Mutating a minibinder against a Desulfurella DsrE family protein

The target was a DsrE family protein from Desulfurella, possibly a single domain of it. Its binding site combined a helical face with hydrophobic strand residues and neighboring loops. All structures and binding effects described here were predicted, and none was measured.

Target sequence: MSKAKVVIILVNQNVDVVKTGILFGSNASKYNWFDDVKFFLMGESENTILGNDELINTLKELEAIACKFVAKEKGIDQIYKEKGFKLEYIGEPLSNLINNGYVPMVF

Starting binder, 94 residues: GELEKEAKELYEEMFKGLYLLAAKAARKYAEYREEGNEEAAQEIMAAWNQFTQRIGQTFQQLAELEKNGGDEEALEEIREQFEESLREFEEFMQ

A model of the two together, with the target as the first chain:
């Protein structure tokens, strides 16, 4: 029986909510709770993580993608590029995941 | 102090609650989608989104209490906010 697929969408200004989403998605992937787990950042979370190199490195290992539109609007897109963090326009990729049955879990 | 220990305990309860309820919300959403009940699936996600926003605000209040100092009454008010948010979300989950 196939398991659900999840896309974790990190949006929250509060770092503890963001950390919870990262831990949930990471453990879900590590212990095969779901058939697939993807990570996107969109919104205030893109500022939230910049103060914490450990979170940035964890998200990079999880191949998380931050929204380029938001990063440009906030003036932080160069910081993301310097850190080697994936930065893309995510509207279409996210929509495609949801249309393919991914459960969207916002944190 | 005793207040600081209680604040740390509340912080851990909030983190654990959010973590465990995420699994339940995702599973319930997937079940409704599989049954063809798109409306119930969307209602669960809307409730989840409201819950995470309220919890984020409650985490901020707890951080401000620790930073600015507070008393048992202030901590109790924060705990009550968390418990109300939890109760409201769990009613959606049945």
């Amino acid at each position: 029986m196939s398991k659900a697929k999840v896309v974790i969408i990190l949006v929250n200004q509060n770092v503890d909510v963001v950390k919870t989403g990262i831990l949930f998605g990471s453990n879900a992937s590590k212990y095969n709770w779901f058939d697939d787990v993807k990570f996107f950042l969109m919104g205030e979370s893109e500022n939230t993580i910049l103060g914490n190199d450990e979170l940035i490195n964890t998200l990079k290992e999880l191949e998380a993608i931050a929204c380029k539109f938001v990063a440009k609007e906030k003036g932080i897109d160069q910081i993301y590029k310097e850190k080697g963090f994936k930065l893309e326009y995510i509207g279409e990729p996210l929509s495609n995941l949801i249309n393919n049955g991914y459960v969207p879990m916002v944190f | 102090g005793e207040l600081e220990k209680e604040a740390k305990e509340l912080y851990e309860e909030m983190f654990k609650g959010l973590y465990l309820l995420a699994a339940k919300a995702a599973r319930k959403y997937a079940e409704y989608r599989e049954e063809g009940n798109e409306e119930a699936a969307q209602e669960i996600m809307a409730a989840w989104n409201q819950f995470t926003q309220r919890i984020g605000q409650t985490f901020q209040q707890l951080a401000e209490l620790e930073k600015n100092g507070g008393d048992e009454e202030a901590l109790e008010e924060i705990r009550e906010q968390f418990e109300e948010s939890l109760r409201e979300f769990e009613e959606f989950m049945q």

In the starting model, the binder's first helix ran from Tyr11, beside target Asp16, to Tyr29, beside target Val103 and Pro104. From its second helix, Met45 and Trp48 lay against target Met105. Each variant was compared with its parent, the best design up to that point. All mutations were in the binder.

Alanine 30 to glycine with glycine 56 to phenylalanine was predicted to be tolerated, with no net gain. Position 30 gave up faint contacts with target Ala4 and Val103, while the new ring packed against target Val17 and Phe107. Binder Leu18 and Ala22 lost their contacts with those same residues, so the ring may merely have replaced existing packing. The starting design remained the parent.

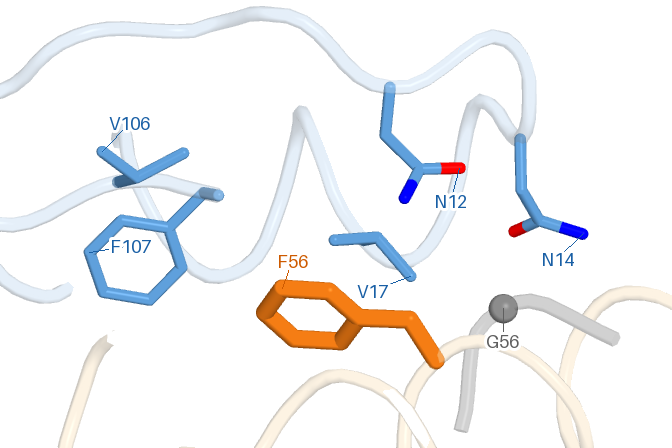
Glycine 56 to phenylalanine near target Val17 and Phe107, with the old side chain in gray, the new one in orange and target residues in blue. Dashes in these pictures mark polar contacts in a single prediction; the text counts only contacts that most of the models share.

Leucine 18 to isoleucine with alanine 25 to serine was predicted to be severely damaging. Binder Leu18 had packed on target Val17 and Thr20, and Ala25 had grazed target Met105. The variant could not be placed reliably, so no contacts explained why such modest changes cost so much.

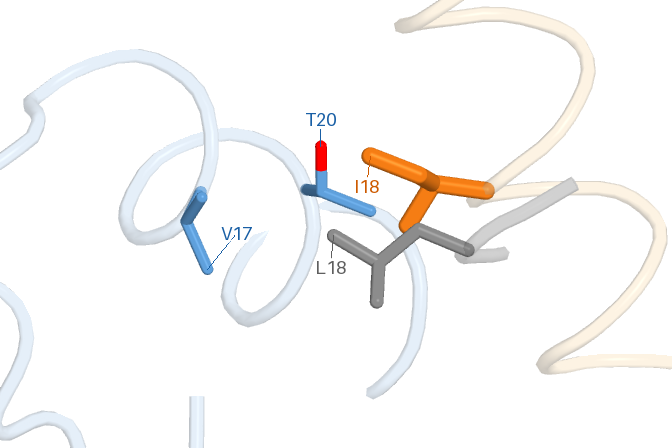
Leucine 18 to isoleucine beside target Val17 and Thr20.

Phenylalanine 15 to methionine with alanine 26 to glycine was predicted to destabilize the complex. The binder's ring had rested on target Thr20 and Leu23, whereas methionine only brushed the target helix. Glycine lost the contact with target Met105 and, being flexible, may also have loosened the binder's helix.

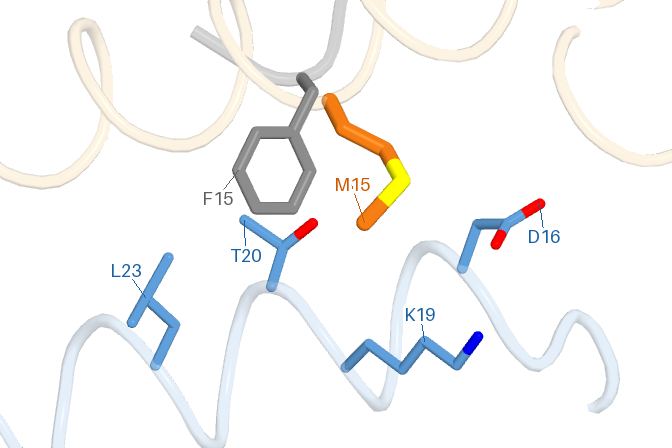
Phenylalanine 15 to methionine near target Asp16, Lys19, Thr20 and Leu23.

Combining leucine 18 to asparagine with alanine 22 to tyrosine was predicted to be strongly destabilizing, and gave no dependable binding mode. Binder Ala22 had sat against target Phe24 and Phe107, probably with little room for a ring. Asparagine also put a polar amide where leucine had covered target Val17.

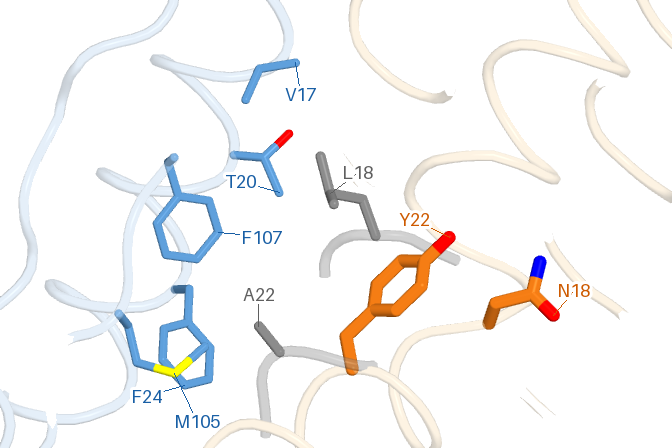
Alanine 22 to tyrosine and leucine 18 to asparagine, laid onto the parent's pose near target Val17, Thr20, Phe24 and Phe107.

Tyrosine 11 to phenylalanine with tyrosine 29 to phenylalanine was predicted to be highly damaging. Binder Phe11 still packed on target Asp16 but had no hydroxyl to hydrogen-bond with it. Binder Phe29 kept target Val103 and lost Pro104. At least one of the hydroxyls seemed to matter, though the pair did not reveal which.

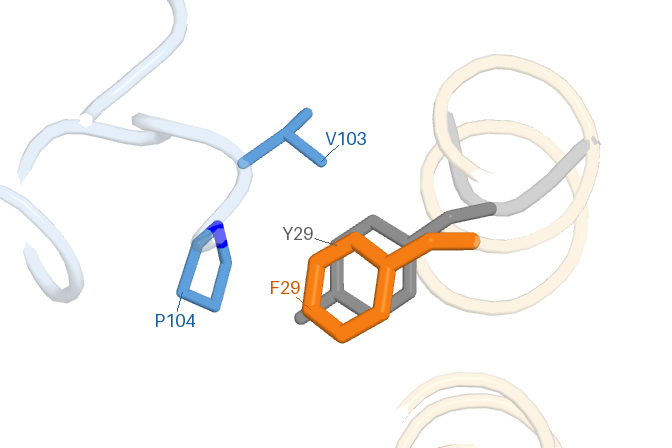
Tyrosine 29 to phenylalanine beside target Val103 and Pro104.

For tyrosine 19 to tryptophan with alanine 22 to serine, the prediction was severe destabilization, with no trustworthy placement. Binder Tyr19 had packed among target Leu23, Phe24 and Trp33 and hydrogen-bonded to Asn27. The larger indole may not have fitted, and serine brought a hydroxyl into an aromatic patch.

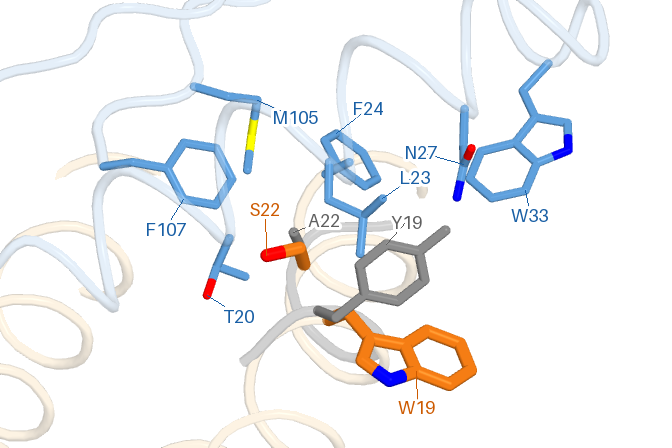
Tyrosine 19 to tryptophan and alanine 22 to serine, laid onto the parent's pose near target Leu23, Phe24, Asn27, Trp33 and Phe107.

Alanine 22 to methionine with alanine 26 to valine was predicted to be very damaging, leaving the binding mode uncertain. Both mutations added bulk where binder methyl groups had met the target, at Phe24 and Phe107 for the first and Met105 for the second. Crowding at position 22 was one plausible cause.

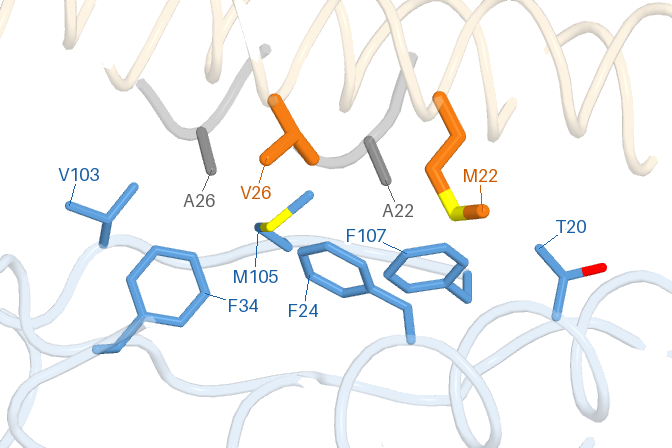
Alanine 22 to methionine and alanine 26 to valine near target Phe24, Phe34, Met105 and Phe107.

Phenylalanine 15 to tryptophan with threonine 52 to glutamate was predicted to destabilize the complex greatly, and no convincing pose emerged. Tryptophan enlarged the ring that had lain on target Thr20 and Leu23. Glutamate introduced a charge where threonine had lightly touched target Asn12, Val17 and Val106, probably a poor setting for a carboxylate.

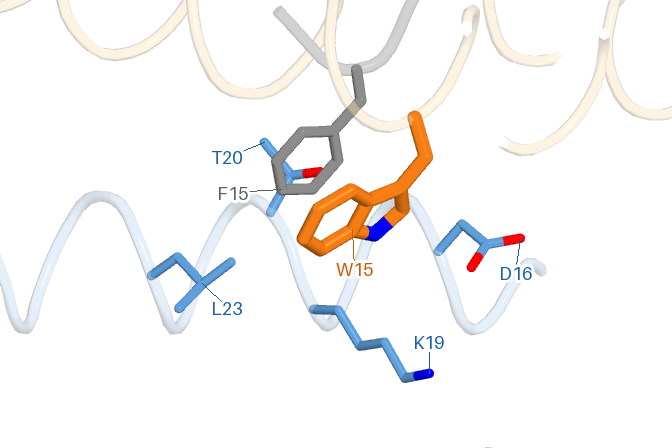
Phenylalanine 15 to tryptophan near target Asp16, Lys19, Thr20 and Leu23.

Arginine 33 to glycine with methionine 45 to glutamate was predicted to do heavy damage, and the binder's position became unreliable. Its Arg33 had only skimmed target Ile98 and Gly101, but its Met45 had packed on target Met105. Putting a charge in that nonpolar contact was a likely cost, as was glycine in a helix.

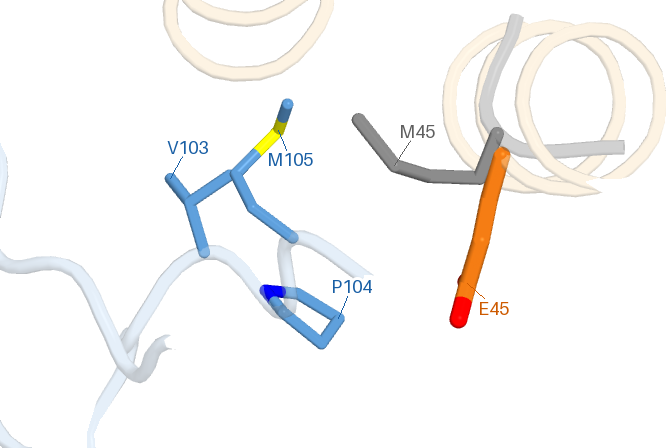
Methionine 45 to glutamate, laid onto the parent's pose beside target Val103, Pro104 and Met105.

Alanine 26 to glutamate with threonine 52 to leucine was predicted to be strongly destabilizing, without a credible pose. Glutamate may have been stripped of water against target Met105, which the alanine had touched. Leucine may have been too long for the space near target Val106.

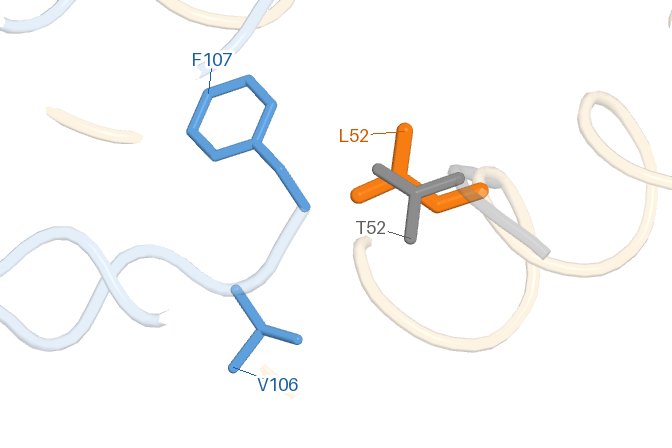
Threonine 52 to leucine, laid onto the parent's pose near target Val106 and Phe107.

Phenylalanine 15 to tyrosine with tyrosine 19 to methionine was predicted to stabilize the complex greatly. Binder Tyr15 hydrogen-bonded to target Asp16 and packed on Asp16, Lys19 and Leu23. Binder Met19 gave up the hydrogen bond to target Asn27 but packed against it and against Leu23, Phe24 and Trp33. The flexible methionine may have let the helix settle closer, since binder Leu20 and Ala23 now reached target Trp33, and binder Arg27 reached target Phe34. This variant became the parent.

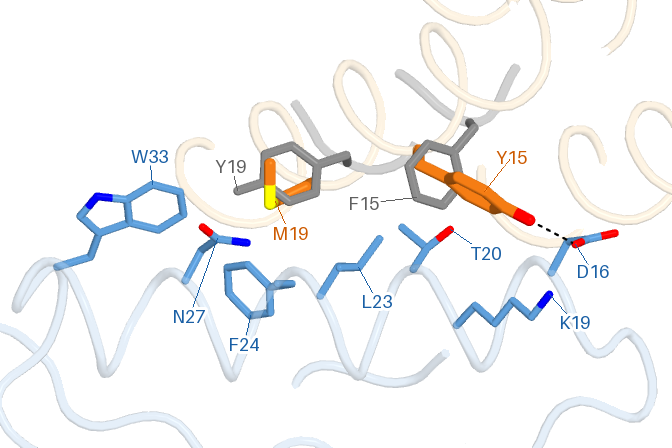
Tyrosine 19 to methionine and phenylalanine 15 to tyrosine along target Asp16, Lys19, Leu23, Phe24, Asn27 and Trp33.

Tyrosine 15 to valine with alanine 26 to valine was predicted to be tolerated and roughly neutral. Binder Val15 lost the hydrogen bond to target Asp16, which binder Tyr11 took up. Binder Val26 added target Val6 and Val103 to alanine's contacts with Phe34 and Met105, showing room for a branched side chain. Gains and losses may have cancelled, and the parent was kept.

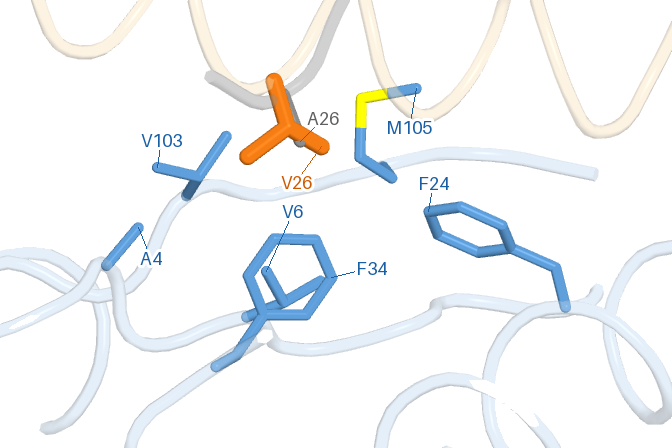
Alanine 26 to valine among target Val6, Phe34, Val103 and Met105.

Tyrosine 15 to leucine with methionine 19 to tyrosine was predicted to be severely damaging. Leucine made only glancing contact with target Asp16 and Thr20. Binder Tyr19 restored the hydrogen bond to target Asn27, but binder Leu20 and Ala23 lost target Trp33, and binder Ala26 lost target Phe34. Since valine had been tolerated at position 15, suspicion fell mainly on the ring at 19.

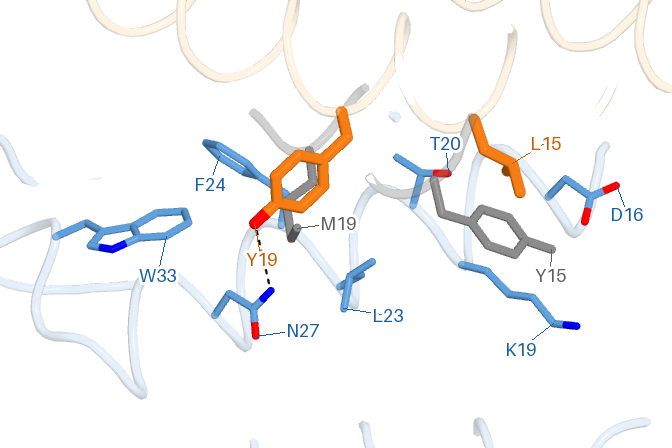
Methionine 19 to tyrosine and tyrosine 15 to leucine near target Asp16, Thr20, Leu23, Phe24, Asn27 and Trp33.

Alanine 26 to threonine with threonine 52 to valine was predicted to be advantageous. Like valine before it, binder Thr26 reached target Val6 and Val103 as well as Phe34 and Met105, apparently filling a small hollow. Binder Val52 made only light contacts, but a methyl in place of the hydroxyl may have suited target Val17 and Val106. Both mutations were carried into the new parent.

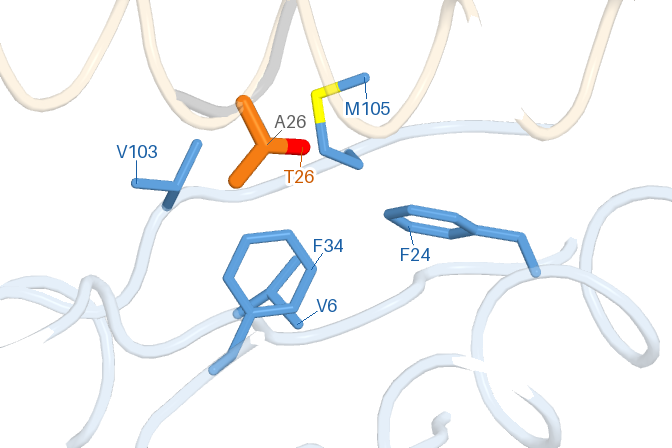
Alanine 26 to threonine among target Val6, Phe34, Val103 and Met105.

Alanine 23 to glycine with tryptophan 48 to histidine was predicted to destabilize the complex. Histidine preserved the packing on target Met105 and Phe107 and the hydrogen bond to the Val106 backbone, though with a smaller, more polar ring. Glycine lost target Trp33, as did binder Met19. Either mutation could have been responsible.

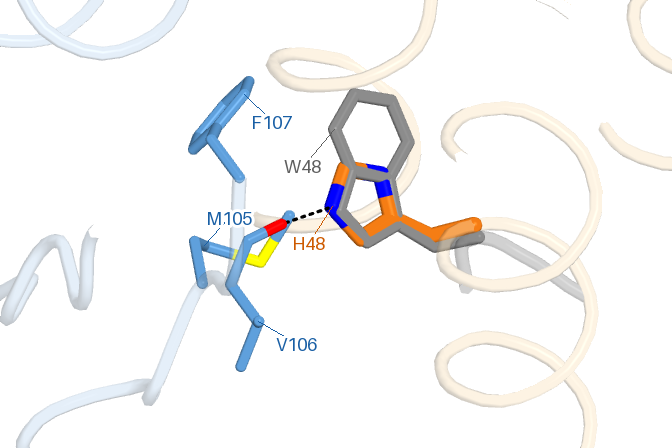
Tryptophan 48 to histidine beside target Met105, Val106 and Phe107.

Tyrosine 15 to valine with alanine 41 to methionine was predicted to be tolerated, leaving the parent in place. Position 41 had no lasting target contact before or after. Valine only grazed target Thr20 and Leu23, but binder Tyr11 again bonded to target Asp16, and binder Arg33 bonded to the backbone of target Gly101. These may have compensated for the missing tyrosine.

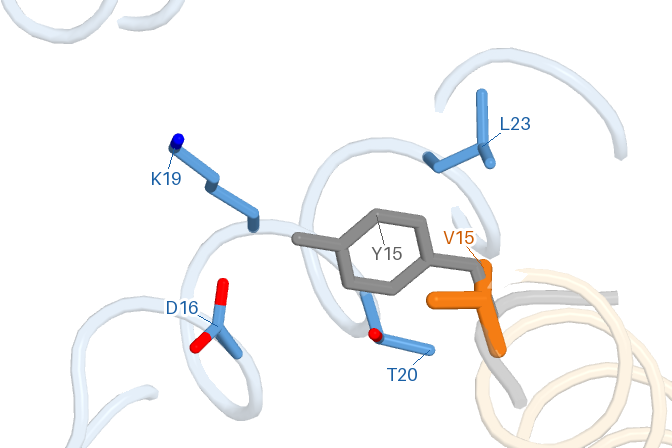
Tyrosine 15 to valine near target Asp16, Lys19, Thr20 and Leu23.

Leucine 18 to arginine with alanine 23 to leucine was predicted to be highly damaging. Arginine still packed on target Thr20, and binder Leu23 touched target Phe34 as well as Trp33, while the backbone of binder Gly56 lost its hydrogen bond to target Asn14. The contacts explained little of so large a drop, though a partly buried charge may have contributed.

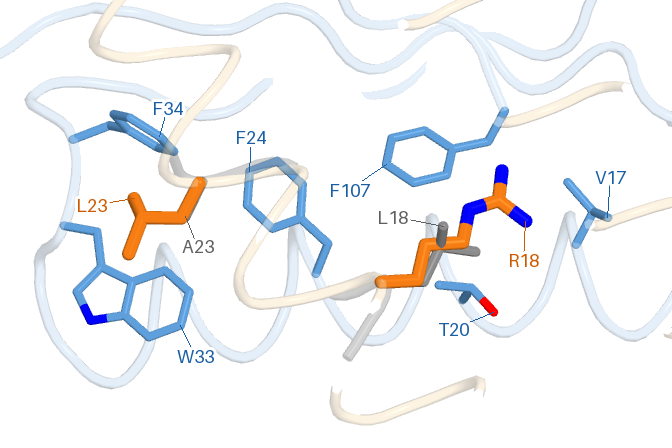
Alanine 23 to leucine and leucine 18 to arginine near target Val17, Thr20, Trp33 and Phe34.

With alanine 25 to lysine and arginine 27 to tyrosine, the complex was predicted to be greatly destabilized, and no reliable pose remained. Binder Ala25 had lightly touched target Met105, and binder Arg27 had brushed target Trp33 and Phe34. Those slight contacts did not explain the loss, although lysine may have been too long and polar for its place.

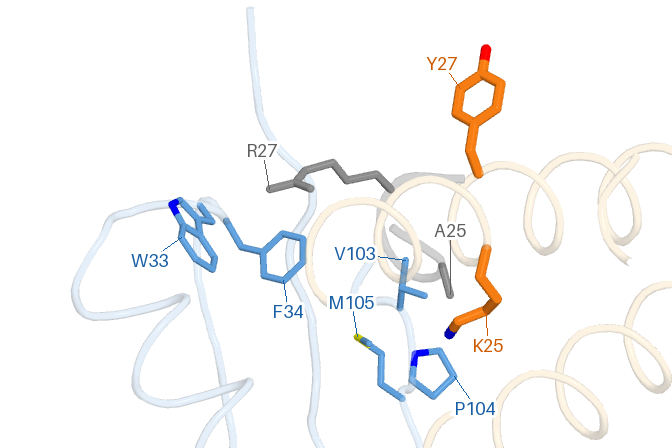
Alanine 25 to lysine and arginine 27 to tyrosine, laid onto the parent's pose near target Trp33, Phe34 and Met105.

The best design overall carried phenylalanine 15 to tyrosine, tyrosine 19 to methionine, alanine 26 to threonine and threonine 52 to valine. It was predicted to form a far more stable complex than the starting binder, with a confidently modelled interface.

Final binder: GELEKEAKELYEEMYKGLMLLAAKATRKYAEYREEGNEEAAQEIMAAWNQFVQRIGQTFQQLAELEKNGGDEEALEEIREQFEESLREFEEFMQ

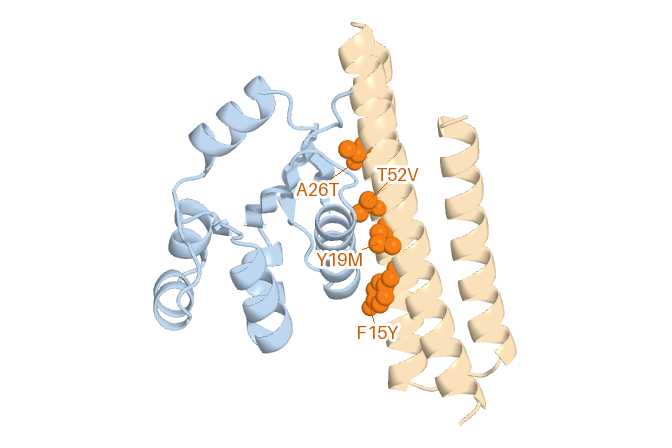
The whole final complex, with the target in pale blue, the binder in pale orange and side chains that differ from the start as orange spheres.

The predictions favored close, mostly nonpolar packing on this target, although paired mutations left each individual preference an inference. On the binder's first helix, they favored flexible methionine at 19 against target Leu23, Phe24, Asn27 and Trp33, and a small branched residue such as threonine at 26 among target Val6, Phe34, Val103 and Met105. They also favored keeping Leu18, Tyr29 and the alanines at 22, 23 and 25. Target Asp16 appeared to want a tyrosine hydroxyl, from binder position 15 or 11, and valine at 15 was tolerated when Tyr11 supplied it.

On the second helix, the predictions favored Met45 and Trp48 over target Met105, with Trp48 also covering Phe107 and bonding to the Val106 backbone. Compact valine suited binder position 52, and binder Phe59 stayed against target Asp16 and Val17 in the final model. The choices to avoid, as predicted, were charges at binder positions 18, 25, 26, 45 and 52, large rings at 19, added bulk at 22 and 23, and glycine in place of the alanines at 23 and 26.